Design review of a minibinder against a DUF59 domain-containing protein

The target was a DUF59 domain-containing protein from Acidimicrobiia.

Target sequence: MESGLSLALSAEHERAETADRRVGSVTGNVRTVLAIDVIDALRGVDDPEYPGVSVVDMGMIASAEVADRRATVELITTFSGCPAHDVITTDIVAAVGALDGIDHVEVRRSTERWDTARLSDHARAVMTREFTVSVALPGKPTECPRCGAAALVEQSPFGPARCRAVHRCGACGEVVEVLRS

Starting binder sequence: SRYEYAIAEARILIVKLFAEKPEKKRYLPDFLKDFLRYVLDNLELFKTGEEIVEYGRREAREFLSQ

All structures and binding effects described here were computed, and none was measured.

Mutant 1. Leucine in place of the binder's Val15, with asparagine in place of Leu40, was predicted to weaken binding greatly. In the parent, here the starting design, Val15 on helix 1 had rested against the target's Glu49 and Pro51, and Leu40 on helix 2 against its Val166. The mutant could not be placed reliably; crowding at 15 or a polar group on a nonpolar patch may have been responsible.

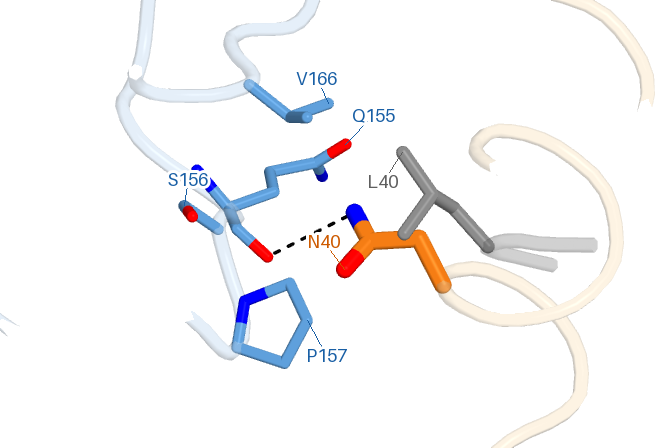
Asparagine in place of Leu40 near the target's Pro157 and Val166, with the old side chain gray, the new one orange and target residues blue. These views use one predicted model apiece and draw its polar contacts as dashes; some don't hold up in repeat predictions, and the text doesn't count them.

Mutant 2. Consider serine in place of Ala8 and leucine in place of Glu9, which together improved predicted binding. On helix 1, Ala8 had only grazed the target, whereas the serine hydrogen-bonded to the target's Glu49 and the backbone of its Ser80. Leucine kept the glutamate's contact with the target's Pro83, a ring plausibly better suited to a nonpolar neighbor. Both edits were carried forward.

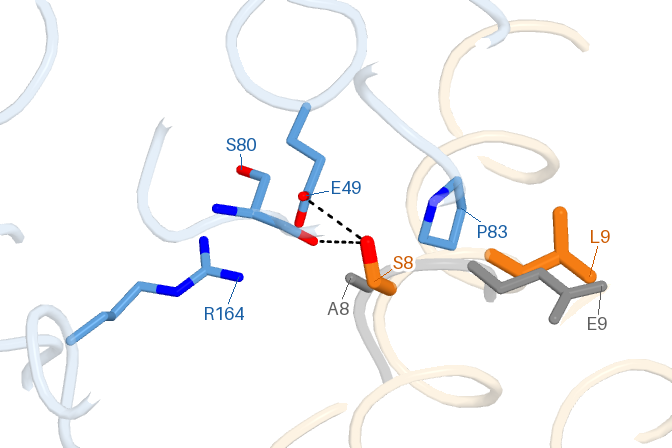
Serine in place of Ala8 and leucine in place of Glu9, with the target's Glu49, Ser80 and Pro83.

Mutant 3. The complex with alanine in place of Tyr5, leucine in place of Pro29 and arginine in place of Leu36 was modelled as far weaker than the parent's. Ala5 lost the target's Cys82 and Pro83, while Leu29 reached more of the target. Arg36 traded packing on the target's Val166 for hydrogen bonds to Thr132 and nearby backbone, and the binder's Leu32 lost the target's Phe131. The new bonds may not have repaid the lost packing.

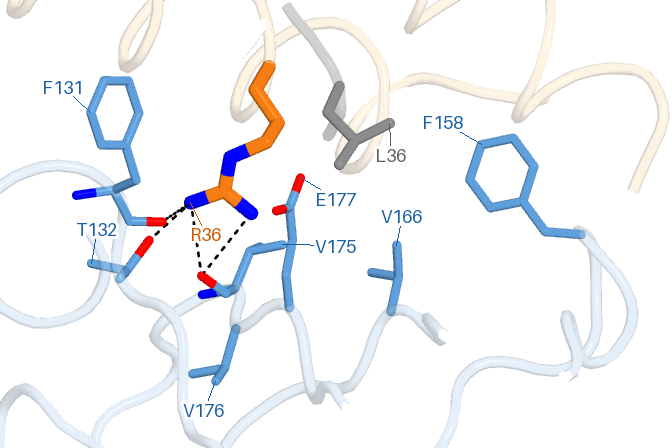
Arginine in place of Leu36, with the target's Phe131, Thr132, Val166 and Val175.

Mutant 4. Threonine in place of Ser1, with serine in place of Tyr5, had little effect on predicted binding. Residue 1 only brushed the target in either form. Ser5 gave up most of the tyrosine's contact with the target's Cys82 and Pro83, suggesting that the aromatic ring was dispensable. The parent was kept.

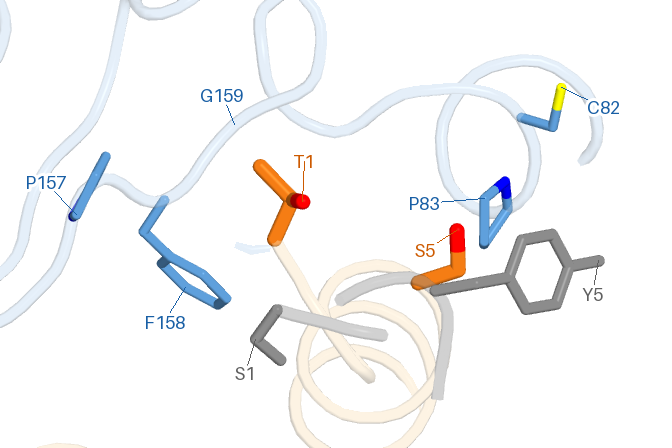
Threonine in place of Ser1 and serine in place of Tyr5, with the target's Pro83, Phe158 and Gly159.

Mutant 5. Consider valine in place of Ile12 and phenylalanine in place of Pro29, which worsened predicted binding. Ile12, on helix 1, had spanned the target's Pro48, Pro83 and Ala84, and the shorter valine missed Pro83. Phe29, on helix 2, added the target's Pro51 and Phe131 to the proline's contact with Glu130, so broader contact there did not secure a better design.

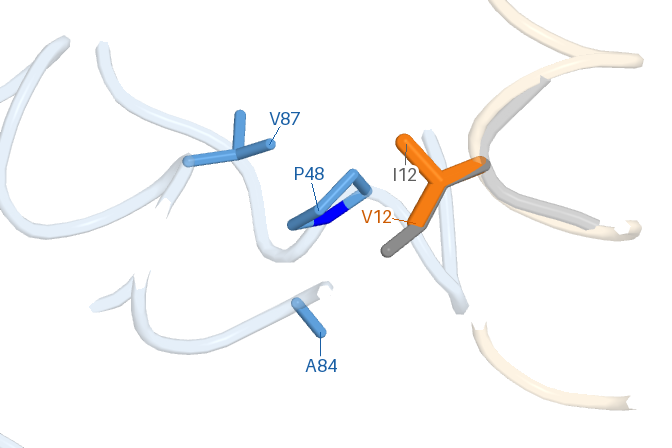
Valine in place of Ile12 by the target's Pro48 and Ala84, with the parent laid onto the new pose.

Mutant 6. The complex with leucine in place of Lys25 and arginine in place of Leu36 was predicted to be much looser than the parent's. Lys25 had made no lasting target contact, whereas Leu36 had leaned on the target's Val166. No trustworthy pose emerged. Arg36 had now appeared in two much weaker mutants, hinting that a long charged side chain fitted poorly there.

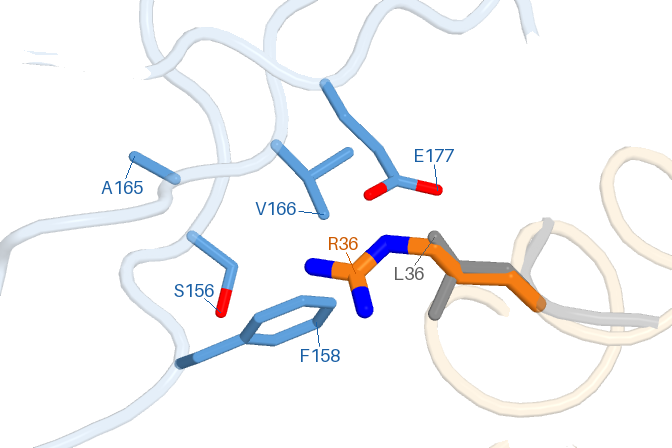
Arginine in place of Leu36 near the target's Phe158, Val166 and Glu177, with the mutant laid onto the parent's pose.

Mutant 7. Arginine in place of Lys33, with valine in place of Leu40, improved predicted binding. Lys33 had formed a salt bridge with the target's Glu174; arginine, with its broader hydrogen-bonding head, lay against Glu174 and bonded to Thr132. Val40 stayed nonpolar but exchanged the target's Val166 for Phe158 and Val175. Either helix 2 edit could have helped, and both were carried forward.

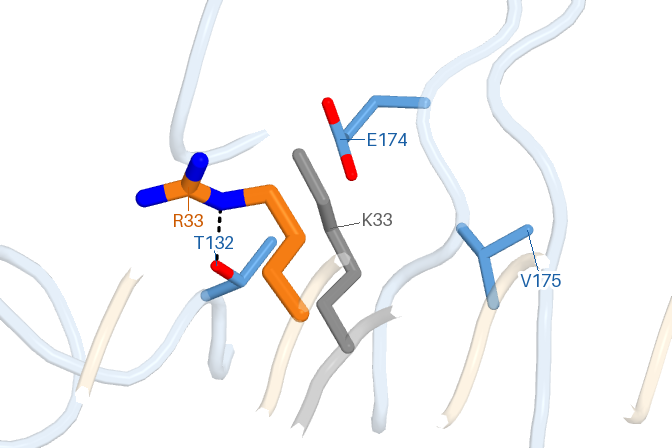
Arginine in place of Lys33, with the target's Thr132, Glu174 and Val175.

Mutant 8. Consider tyrosine in place of Ser8, serine in place of Arg11 and isoleucine in place of Arg37, which sharply worsened predicted binding. Ser8 had hydrogen-bonded to the target's Glu49, Arg11 had paired with its Glu49 and Glu177, and Arg37 with its Glu174. The mutant found no dependable pose, perhaps because these acids lost their partners or because tyrosine was too bulky.

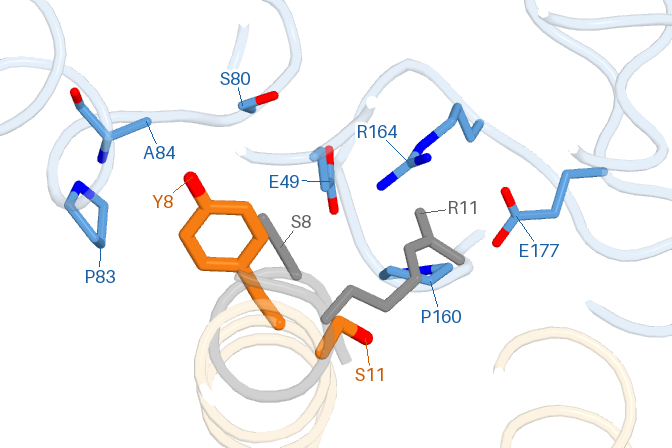
Tyrosine in place of Ser8 and serine in place of Arg11, with the target's Glu49, Ser80 and Glu177.

Mutant 9. The complex with asparagine in place of Tyr5 and lysine in place of Glu59 was modelled as about as tight as the parent's. Asn5 only skimmed the target's Pro83, where tyrosine had packed, again suggesting that the ring mattered little. Residue 59, on helix 3, had no steady target contact with either charge. Neither edit was kept.

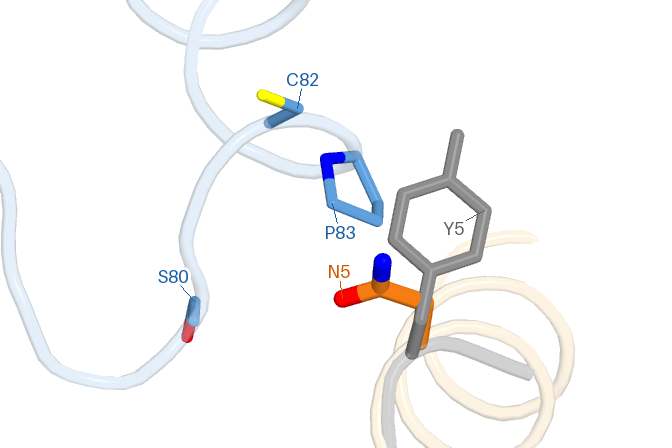
Asparagine in place of Tyr5, with the target's Ser80, Cys82 and Pro83.

Mutant 10. Phenylalanine in place of Tyr3, valine in place of Ile12 and alanine in place of Leu36 greatly weakened predicted binding. Phe3 preserved the contact with the target's Phe158. Val12 again missed the target's Pro83, and Ala36 scarcely reached its Val175, whereas leucine had covered both Val175 and Glu177. Thinner packing on both helices was the likely cost.

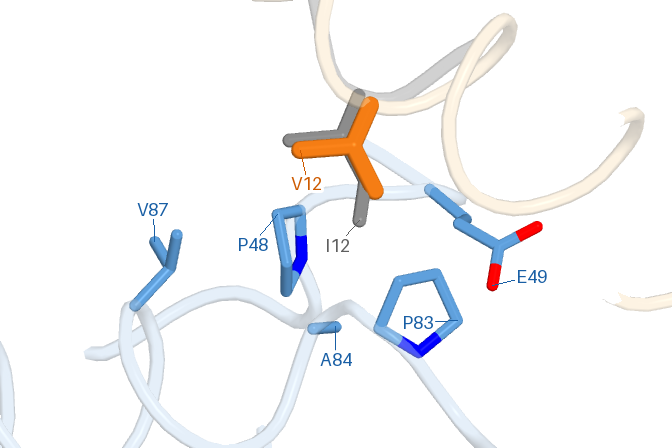
Valine in place of Ile12, with the target's Pro48, Pro83 and Ala84.

Mutant 11. Consider threonine in place of Tyr5 and phenylalanine in place of Ile12, which made predicted binding far worse. Thr5 lost the target's Pro83. Phe12 kept the target's Pro83 and Ala84 and reached Val87, but left Pro48 and Glu49. Since other small residues had been tolerated at 5, a poor fit of the ring at 12 seemed the likelier cause.

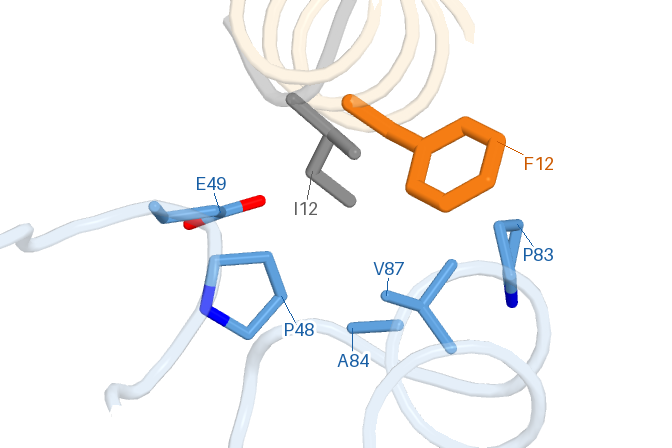
Phenylalanine in place of Ile12, with the target's Pro48, Pro83, Ala84 and Val87.

Mutant 12. The complex with asparagine in place of Tyr5, glutamate in place of Tyr27 and lysine in place of Leu45 was predicted to be tighter than the parent's. Asn5 lay against the target's Pro83, as tyrosine had, and residues 27 and 45 on helix 2 made no steady target contact before or after. The contacts did not explain the gain. All three edits were carried forward.

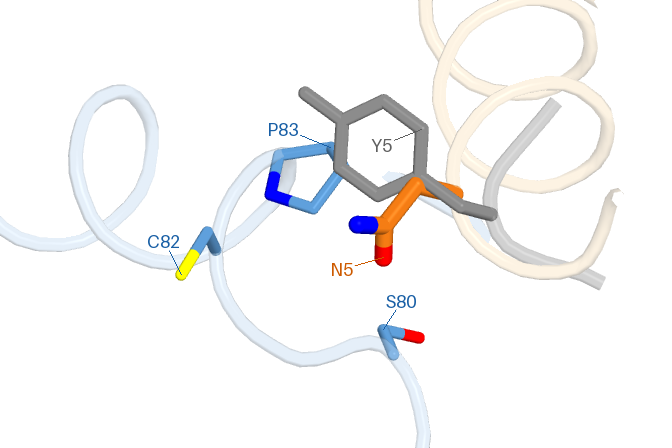
Asparagine in place of Tyr5, with the target's Ser80, Cys82 and Pro83.

Mutant 13. Tyrosine in place of Glu4, with valine in place of Ile7, left predicted binding about unchanged. Glu4 had hardly met the target, while tyrosine lay across the target's Phe158, Ala161, Arg164 and Val166 and hydrogen-bonded to Glu177. Val7 retained isoleucine's contact with the target's Phe158. The added contacts brought no evident benefit, and the parent was kept.

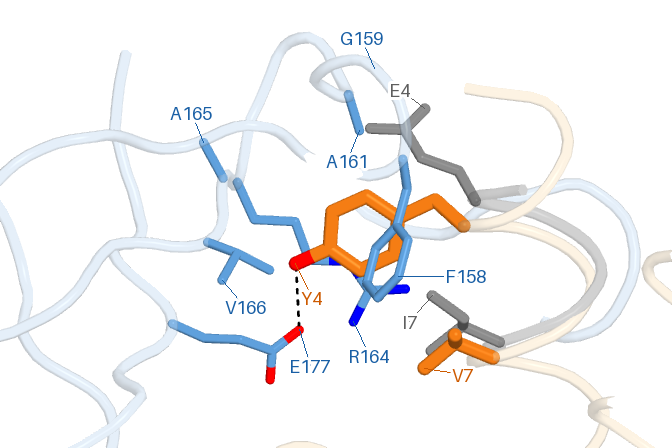
Tyrosine in place of Glu4 and valine in place of Ile7, with the target's Phe158, Arg164 and Glu177.

Mutant 14. Consider tyrosine in place of Ile12 and glutamine in place of Arg33, which greatly worsened predicted binding. Like phenylalanine, Tyr12 lost the target's Pro48, and the binder's Ser8 lost its bond to the target's Glu49. Gln33 hydrogen-bonded to the target's Thr132, Glu174 and Val175 backbone but, being neutral, gave up the salt bridge to Glu174. Either edit may have hurt.

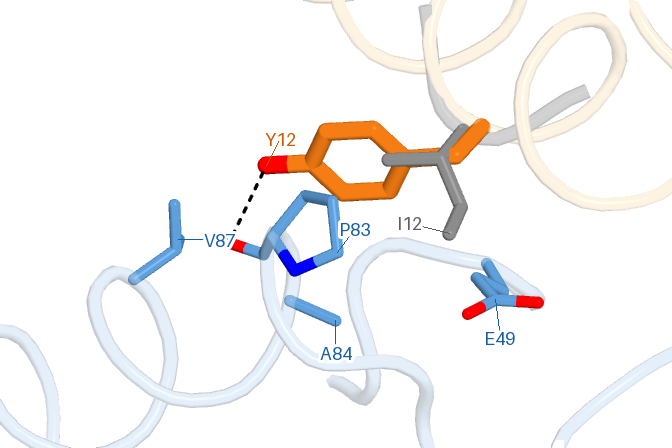
Tyrosine in place of Ile12 by the target's Glu49, Pro83 and Ala84, with the parent laid onto the new pose.

Mutant 15. The complex with isoleucine in place of Val15 and phenylalanine in place of Leu28 was modelled as much weaker than the parent's. Both original residues had rested on the target's Pro51. Ile15 moved to the target's Pro48 and Glu49, while Phe28 spread over Glu49, Pro51 and Phe131. The binder shifted and Ser8 lost its hydrogen bond, suggesting too much bulk at this spot.

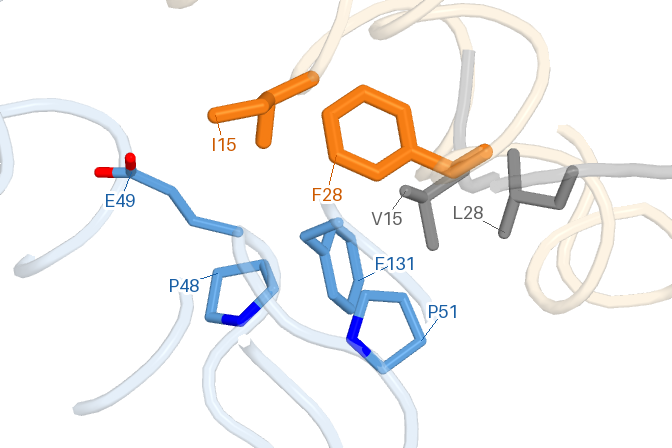
Phenylalanine in place of Leu28 and isoleucine in place of Val15, with the target's Glu49, Pro51 and Phe131.

Mutant 16. Alanine in place of Val40, with glutamine in place of Asp41, weakened predicted binding considerably. Val40 had sat against the target's Pro157, whereas alanine only grazed its Val166. Gln41 lost the aspartate's salt bridge to the target's Arg168. Packing and charge pairing went together, so their shares could not be separated.

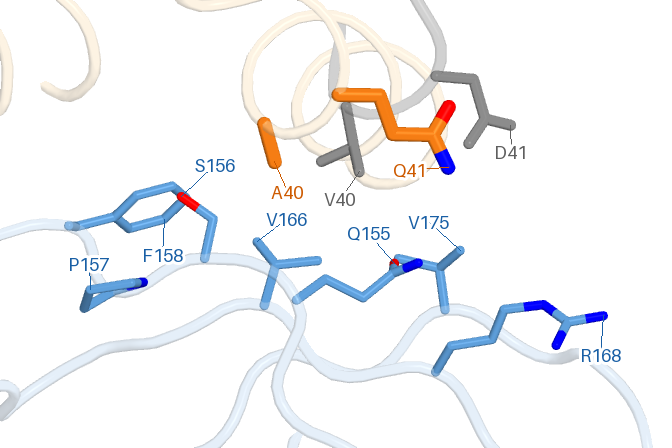
Alanine in place of Val40 and glutamine in place of Asp41, with the target's Pro157, Val166 and Arg168.

Mutant 12 was the best design overall, with a confidently modelled interface and far better predicted binding than the start. It carried Asn5, Ser8, Leu9, Glu27, Arg33, Val40 and Lys45.

Final binder sequence: SRYENAISLARILIVKLFAEKPEKKRELPDFLRDFLRYVVDNLEKFKTGEEIVEYGRREAREFLSQ

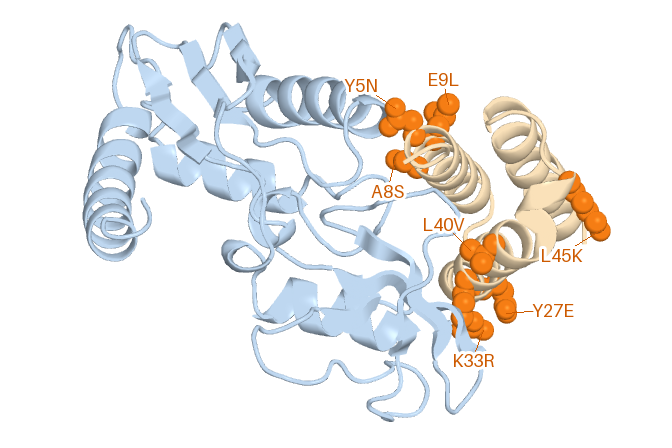
The final complex, with the target pale blue, the binder pale orange and side chains that differ from the start as orange spheres.

The predictions favored closely sized nonpolar side chains on helices 1 and 2, although edits always came in groups and single-position preferences remained inferences. These were isoleucine at 12 against the target's Pro48, Pro83 and Ala84; Val15 and Leu28 on its Pro51; Leu36 by its Val175; and valine or leucine at 40, near its Pro157 and Phe158. Among polar contacts, they favored a small hydrogen-bond donor at 8 for the target's Glu49, positive residues at 11, 33 and 37 for its Glu49, Glu177 and Glu174, and an acid at 41 for its Arg168. Position 5 accepted serine or asparagine.

The predictions went against designs with valine or an aromatic ring at 12, added bulk at 8, 15, 28 or 29, arginine or alanine at 36, asparagine or alanine at 40, or lost salt bridges. They favored preserving the fit and charge pairing over simply adding contacts.